# Nanobody edits at the strand surface of ribosomal protein bL21

The binder covers a surface of strands and adjoining loops on large ribosomal subunit protein bL21 from Chloroflexota. Hydrophobic side chains lie there alongside polar and charged ones. The binder is a 124-residue nanobody whose three binding loops are called CDR1, CDR2 and CDR3.

Target sequence: MKYAIIQSGGKQYRCEEGTTIEVDRLPVAAGAAHTFTDVLLVADEGNVKVGTPTVAGAQVTATALEEFKAPKVVAFRYKAKERQRKKRGHRQIYTRLKIEQIAE

Starting nanobody: QVQLQQSGGGLVQAGGSLRLSCAASGRTSDIIFLGWFRQAPGKEREFVGGILWREGTITYADSVRGRFTISRDDAKATVYLQMNSLKPEDTAVYYCATYSYVTEGGIEKVRLIWGQGTQVTVSS

Structure prediction before any mutation:
Amino acid sequence: MKYAIIQSGGKQYRCEEGTTIEVDRLPVAAGAAHTFTDVLLVADEGNVKVGTPTVAGAQVTATALEEFKAPKVVAFRYKAKERQRKKRGHRQIYTRLKIEQIAE
Amino acid sequence: QVQLQQSGGGLVQAGGSLRLSCAASGRTSDIIFLGWFRQAPGKEREFVGGILWREGTITYADSVRGRFTISRDDAKATVYLQMNSLKPEDTAVYYCATYSYVTEGGIEKVRLIWGQGTQVTVSS
């Protein structure tokens, strides 16, 4: 099995060709190609390359599919017909990408 | 989340040997990779060697291949770095590190976690 670990926005993600990942929002339009060059590790059955910090020459190419917001959890308190201040929780925005190729 | 505790290190003469340990605790089934990095004064942190957790594949940096050996005690979730034929150039702070799964906001991600570091000094 072939996979890579990439860094995007200070976070790390495991990538396999043909699968999807959900990363912190990227400035890419749906349908656009995106290339991750911060590849920290590439594993292929029987082989592994580990970067310090990146594996030189490695890339992960992907196609942006959509942006989405994390589900909002709303808890009502039936307290004092209260003038519950309308409180909108922050919803993290993610970019979903299809992993096309792990090169190197 | 996985936590790492290092042990070992110290002062040794050139040609000597040391053994470092890195014990993982917490959700150790989430480990993808556990390995060793080192940083000499004034230099960037560099990879030394490590193991893919599920696959069992072990790899080494060229500079240590043949001199350093990695082994794992699965029952204790502990990885050992046996360092033989040590050279003054091996002097550094050695860190174990892991890439492991975490879940944040319902999204599975990976987190890079470092041990506390241990000094290895090889005198000539």

All structures and effects on binding are computed, so they are plausible estimates and not measurements. Numbering runs sequentially along each chain, without an antibody scheme. Each variant is built on and compared with the parent, the best design so far. Edited residues belong to the binder, and the residues they touch belong to the target.

## Threonine 57 to tyrosine, leucine 112 to lysine

Thr57 in CDR2 grazes the target's Gly46 and Val48, while Leu112 in CDR3 makes a backbone hydrogen bond to Gln12. The prediction for this pair is improved binding, and the variant becomes the parent.

Tyr57 rests against Glu45 and Gly46, Lys112 keeps the backbone bond, and the binder's Thr59 gains a hydrogen bond to the Val48 backbone. The larger ring may cover the target loop better, but neither edit can be credited alone.

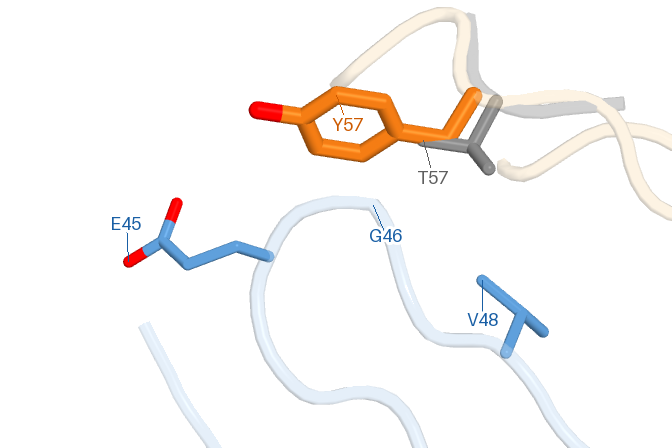
Threonine 57 to tyrosine, with the old side chain gray, the new one orange and the target's Glu45, Gly46 and Val48 blue. Only one of the repeated predictions is pictured each time, with dashes for its possible hydrogen bonds; the text counts only contacts that most of the models share.

## Phenylalanine 33 to asparagine

Phe33 in CDR1 lies against the target's Leu41 and Val50. The modelled interaction suffers greatly. No reliable pose emerges, probably because a small polar amide cannot replace a ring on this hydrophobic patch.

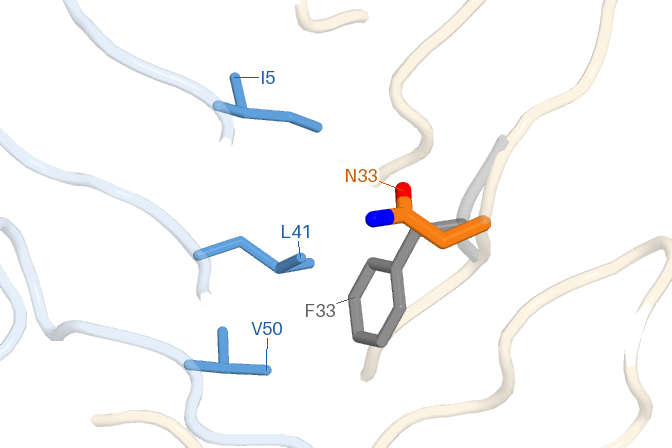
Phenylalanine 33 to asparagine, overlaid on the parent's pose, with target Ile5, Leu41 and Val50.

## Glutamate 55 to isoleucine

Glu55 in CDR2 hydrogen-bonds to the target's Tyr3. Predicted binding goes down. The binder adopts a different pose, with Ile55 against Gln12. An isoleucine side chain cannot accept the hydrogen bond, which may help fix the original orientation.

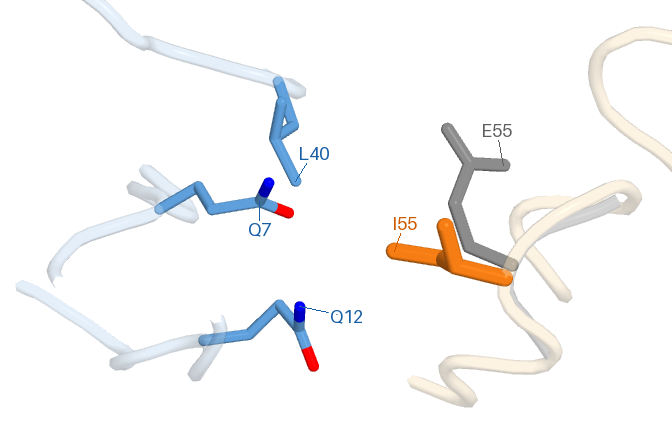
Glutamate 55 to isoleucine, with the parent overlaid on the variant's pose, near target Gln7, Gln12 and Leu40.

## Leucine 52 to phenylalanine

Leu52 in CDR2 contacts the target's Tyr3 and Val48. The variant's affinity is estimated to be far below the parent's. Phe52 keeps both contacts and adds Leu41 and Ala43, but the binder's Thr59 loses its bond to Val48. The ring may be too bulky for CDR2 to settle as before.

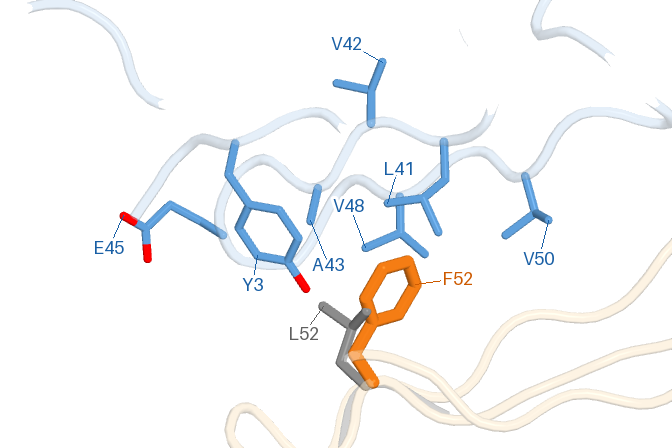
Leucine 52 to phenylalanine among target Tyr3, Leu41, Ala43 and Val48.

## Valine 110 to isoleucine

Val110 in CDR3 sits against the target's Gln12, Tyr13 and Arg14, and its backbone hydrogen-bonds to that of Gln12. With isoleucine, computed affinity drops sharply.

Ile110 retains all this and reaches Ile5. In the binder's framework, Phe37 loses contact with the target's Thr52, while Phe47 gains a backbone bond to it. This suggests a small shift, though the contacts do not explain so large a loss.

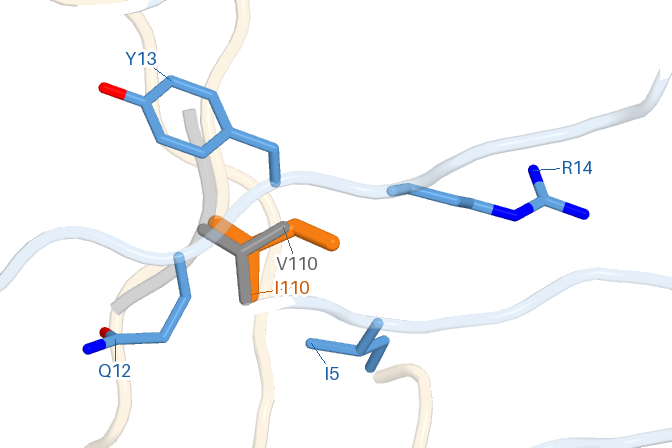
Valine 110 to isoleucine beside target Ile5, Gln12, Tyr13 and Arg14.

## Valine 110 to asparagine

The same valine, paired with the target's Gln12 strand, is replaced by a polar residue. The predicted verdict is much weaker binding, with no dependable pose. Asparagine probably loses both the nonpolar contact and valine's preference for an extended backbone.

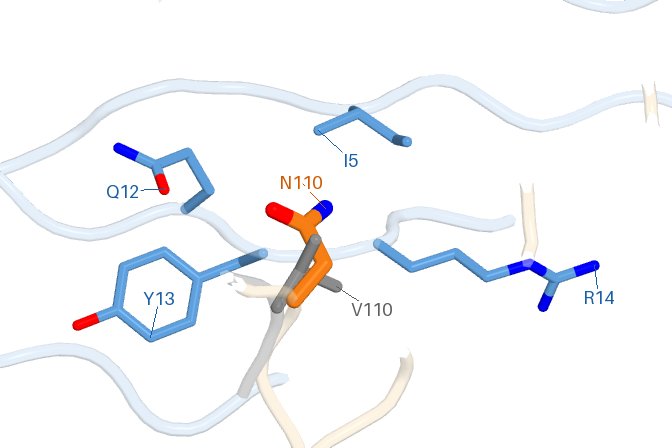
Valine 110 to asparagine, overlaid on the parent's pose, with target Ile5, Gln12, Tyr13 and Arg14.

## Tyrosine 99 to phenylalanine

Tyr99 in CDR3 covers the target's Ile5, Leu40 and Leu41. The prediction is essentially unaltered binding, and the parent stays. Phe99 keeps the same partners, so the hydroxyl appears dispensable. The binder's Glu104 loses its salt bridge to the target's Lys11 at no evident net cost.

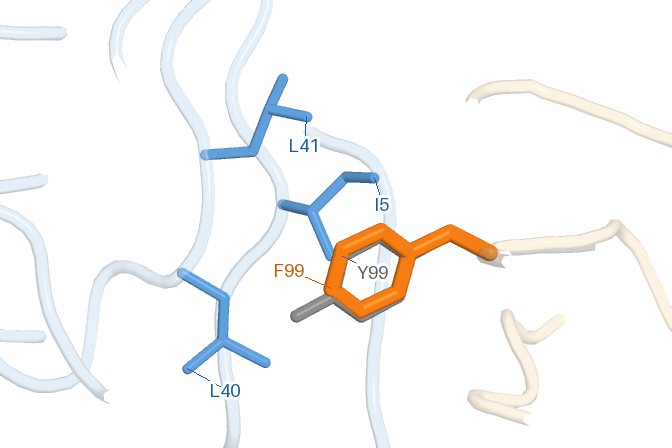
Tyrosine 99 to phenylalanine against target Ile5, Leu40 and Leu41.

## Tyrosine 99 to isoleucine

Here the ring over the target's Ile5, Leu40 and Leu41 gives way to a branched aliphatic chain. The modelled interaction suffers badly, and the pose becomes uncertain. Since phenylalanine is tolerated, this patch seems to need a ring's reach and flat face as well as hydrophobicity.

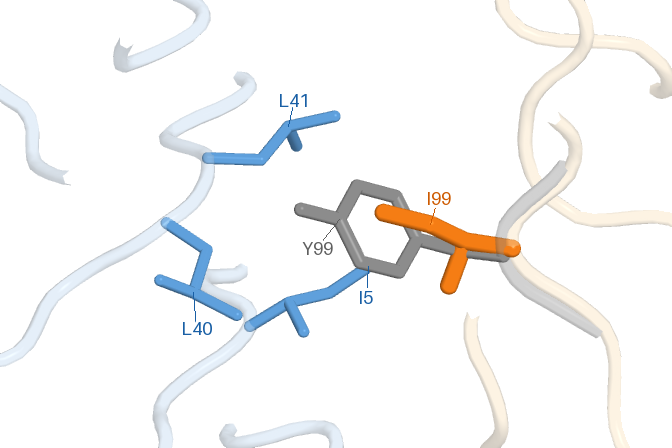
Tyrosine 99 to isoleucine, overlaid on the parent's pose, with target Ile5, Leu40 and Leu41.

## Leucine 52 to isoleucine, tyrosine 57 to asparagine

In CDR2, Leu52 touches the target's Tyr3 and Val48, and Tyr57 touches Glu45 and Gly46. Predicted binding falls steeply. Ile52 keeps only Val48, Asn57 merely brushes the target, and the binder's Glu55 and Glu104 lose their bonds to Tyr3 and Lys11. CDR2 probably fits more loosely, although the two edits cannot be separated.

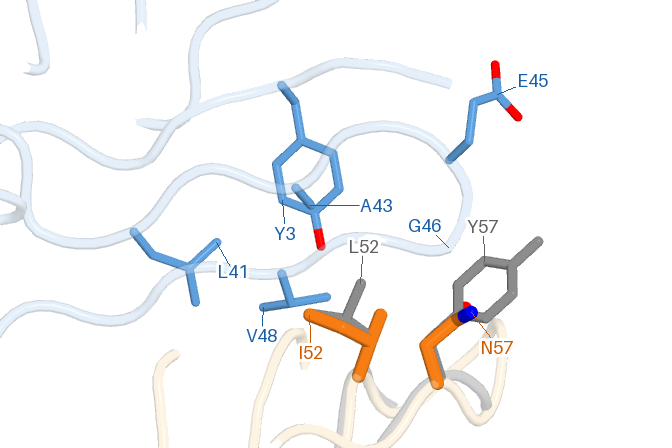
Leucine 52 to isoleucine and tyrosine 57 to asparagine, with target Tyr3, Glu45, Gly46 and Val48.

## Glutamate 55 to aspartate

This edit shortens the side chain that bonds to the target's Tyr3 while keeping its charge. Affinity is estimated to be much lower than the parent's, and no pose is well supported. Charge alone seems insufficient, perhaps because the carboxylate needs glutamate's length to reach the tyrosine.

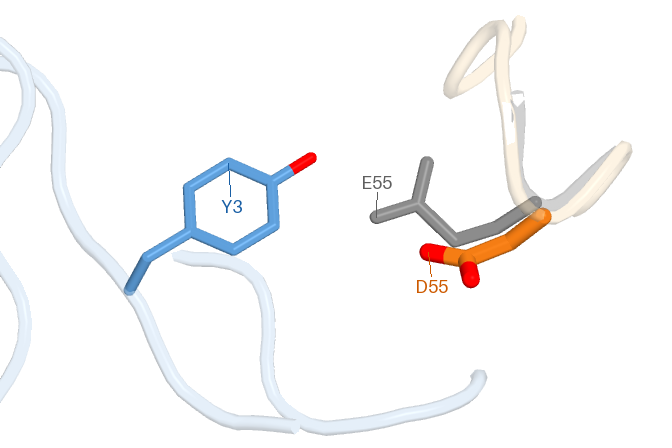
Glutamate 55 to aspartate, overlaid on the parent's pose, with target Tyr3.

## Isoleucine 32 to glutamate

Ile32 in CDR1 leans on the target's Tyr3. With glutamate, computed affinity goes down markedly. Glu32 forms a salt bridge with Arg14, but the binder's Glu55, Glu104 and Lys109 lose their bonds to Tyr3, Lys11 and Asp24, respectively. The new pairing apparently cannot repay the lost packing and wider disturbance.

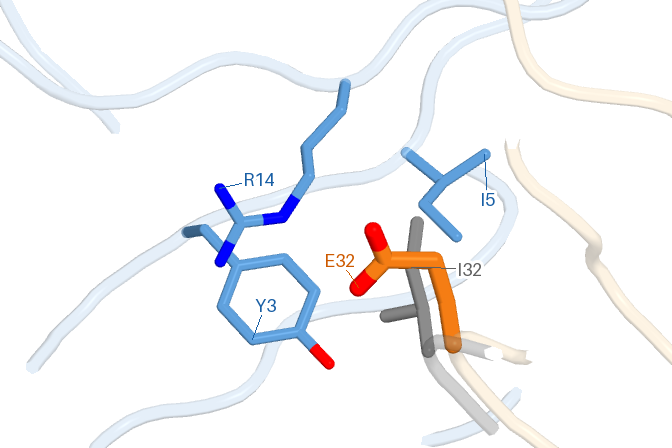
Isoleucine 32 to glutamate near target Tyr3, Ile5 and Arg14.

## Isoleucine 107 to lysine, valine 110 to leucine

In CDR3, Ile107 nestles against the target's Glu22, Phe68 and Tyr94, while Val110 pairs with the Gln12 strand. The predicted verdict is weaker binding.

Lys107 finds no lasting partner. Leu110 keeps valine's side-chain contacts and adds Ile5, but lacks the backbone bond. The binder's Tyr101 also loses Arg14, and its Glu55 loses the bond to Tyr3. Either edit could be responsible.

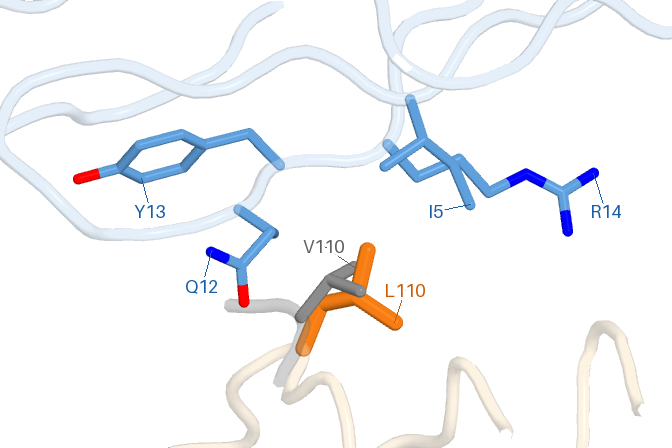
Valine 110 to leucine beside target Ile5, Gln12, Tyr13 and Arg14.

## Lysine 109 to leucine

Lys109 in CDR3 lies against the target's Lys11 and Tyr13, forming a salt bridge with Asp24 while holding its charge close to that of Lys11. The prediction is improved binding, and this edit is carried forward.

Leu109 keeps the packing on Lys11 and Tyr13. Elsewhere, the binder's Leu52 gains Ala43 and its Lys112 loses the bond to Gln12. Removing the repulsion while keeping nonpolar contact probably outweighs the lost salt bridge.

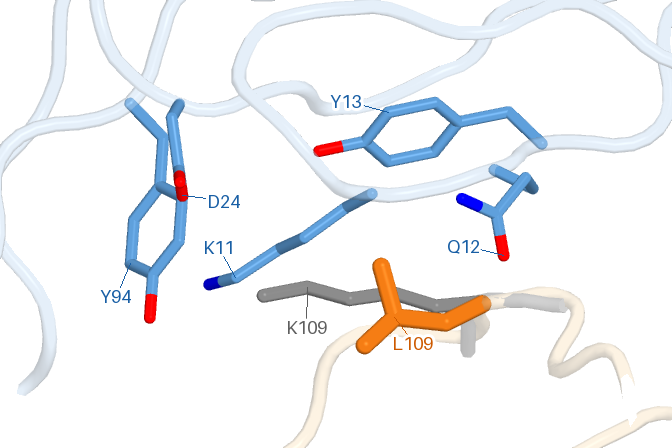
Lysine 109 to leucine with target Lys11, Tyr13 and Asp24.

## Glutamate 55 to tyrosine, leucine 109 to glutamate

Glu55 bonds to the target's Tyr3, and Leu109 rests on Lys11 and Tyr13. The modelled interaction suffers severely. The pose changes, placing Tyr55 against Gln7, Gln12 and Leu40 and leaving Glu109 without a stable contact. The result fits the earlier sensitivity of position 55, but does not isolate either edit.

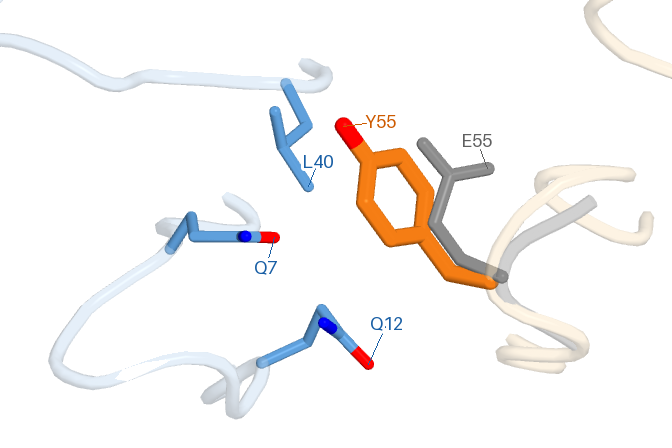
Glutamate 55 to tyrosine, with the parent overlaid on the variant's pose, near target Gln7, Gln12 and Leu40.

## Tyrosine 101 to aspartate

Tyr101 in CDR3 both touches and hydrogen-bonds to the target's Arg14. Predicted binding goes up, and the variant becomes the parent.

Asp101 forms a salt bridge with Arg14, likely a better match for its positive charge. The binder's Ile32 regains a contact with Ile5, while its Arg54 now lies near Arg14, a repulsion that the aspartate may soften.

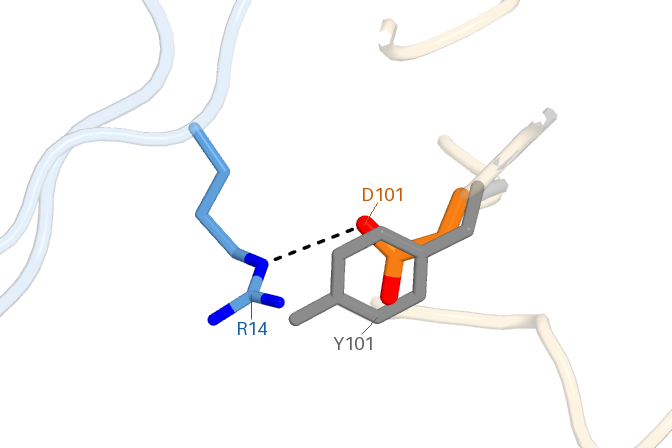
Tyrosine 101 to aspartate beside target Arg14.

## Tyrosine 57 to lysine

Tyr57 lies on the target's Glu45 and Gly46. Affinity is estimated to be close to the parent's, and the tyrosine is retained. Lys57 touches Gly46 and makes no salt bridge with Glu45. A long side chain may be enough here, with or without a ring.

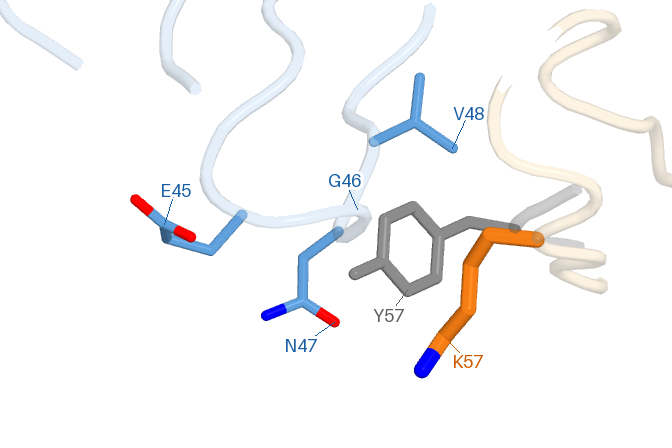
Tyrosine 57 to lysine near target Glu45, Gly46, Asn47 and Val48.

## Phenylalanine 33 to asparagine, tyrosine 99 to asparagine

Together, Phe33 and Tyr99 cover the target's Ile5, Leu40, Leu41 and Val50. With both replaced, computed affinity drops greatly and no credible pose remains. Asn33 alone already has this effect, so the variant says little about Asn99.

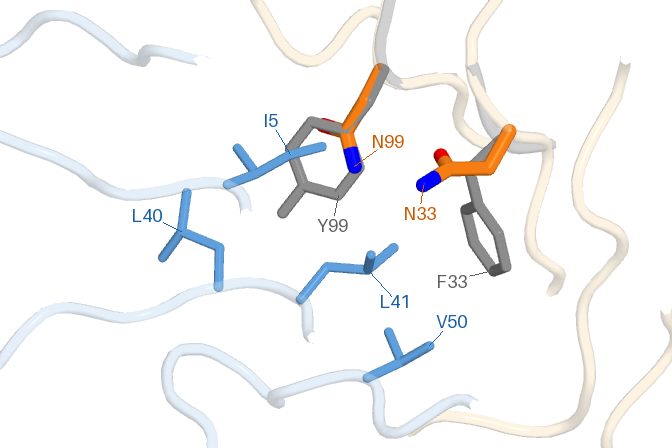
Phenylalanine 33 and tyrosine 99 to asparagine, overlaid on the parent's pose, with target Ile5, Leu40, Leu41 and Val50.

## The resulting design

The best design carries threonine 57 to tyrosine, tyrosine 101 to aspartate, lysine 109 to leucine and leucine 112 to lysine. It is predicted to bind far better than the starting nanobody, with a confidently modelled interface.

Final nanobody: QVQLQQSGGGLVQAGGSLRLSCAASGRTSDIIFLGWFRQAPGKEREFVGGILWREGYITYADSVRGRFTISRDDAKATVYLQMNSLKPEDTAVYYCATYSDVTEGGIELVRKIWGQGTQVTVSS

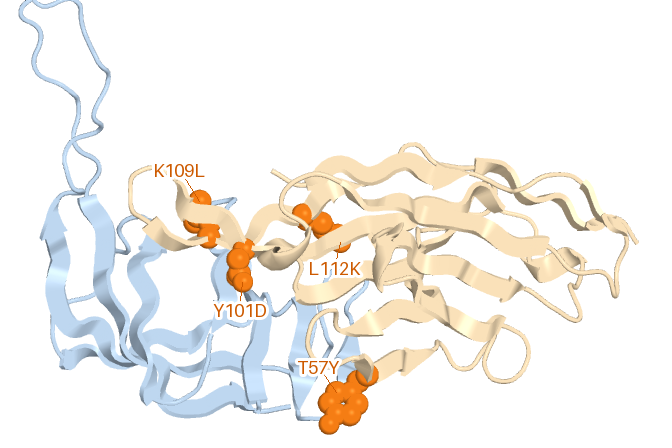
The final complex, with the target pale blue, the binder pale orange and the side chains that differ from the start shown as orange spheres.

## What this target wants from a binder

The predictions favor aromatic rings at binder positions 33 and 99, over the target's Ile5, Leu40, Leu41 and Val50. They also favor closely fitting aliphatic residues: isoleucine at 32 against Tyr3, leucine at 52 against Val48, and valine at 110 along the Gln12 strand. Ile107 remains against Phe68 and Tyr94, though it is never varied alone.

Among the polar contacts, the predictions favor glutamate at 55 for the target's Tyr3 and aspartate at 101 for Arg14. Beside the target's Lys11, leucine at 109 is preferred to lysine. Position 57 accepts tyrosine or lysine.

Changes to avoid include removing either ring, enlarging 52 or 110, making 110 polar, charging 32, and shortening or replacing Glu55. An added contact or salt bridge does not by itself raise predicted affinity, particularly when neighboring interactions are lost.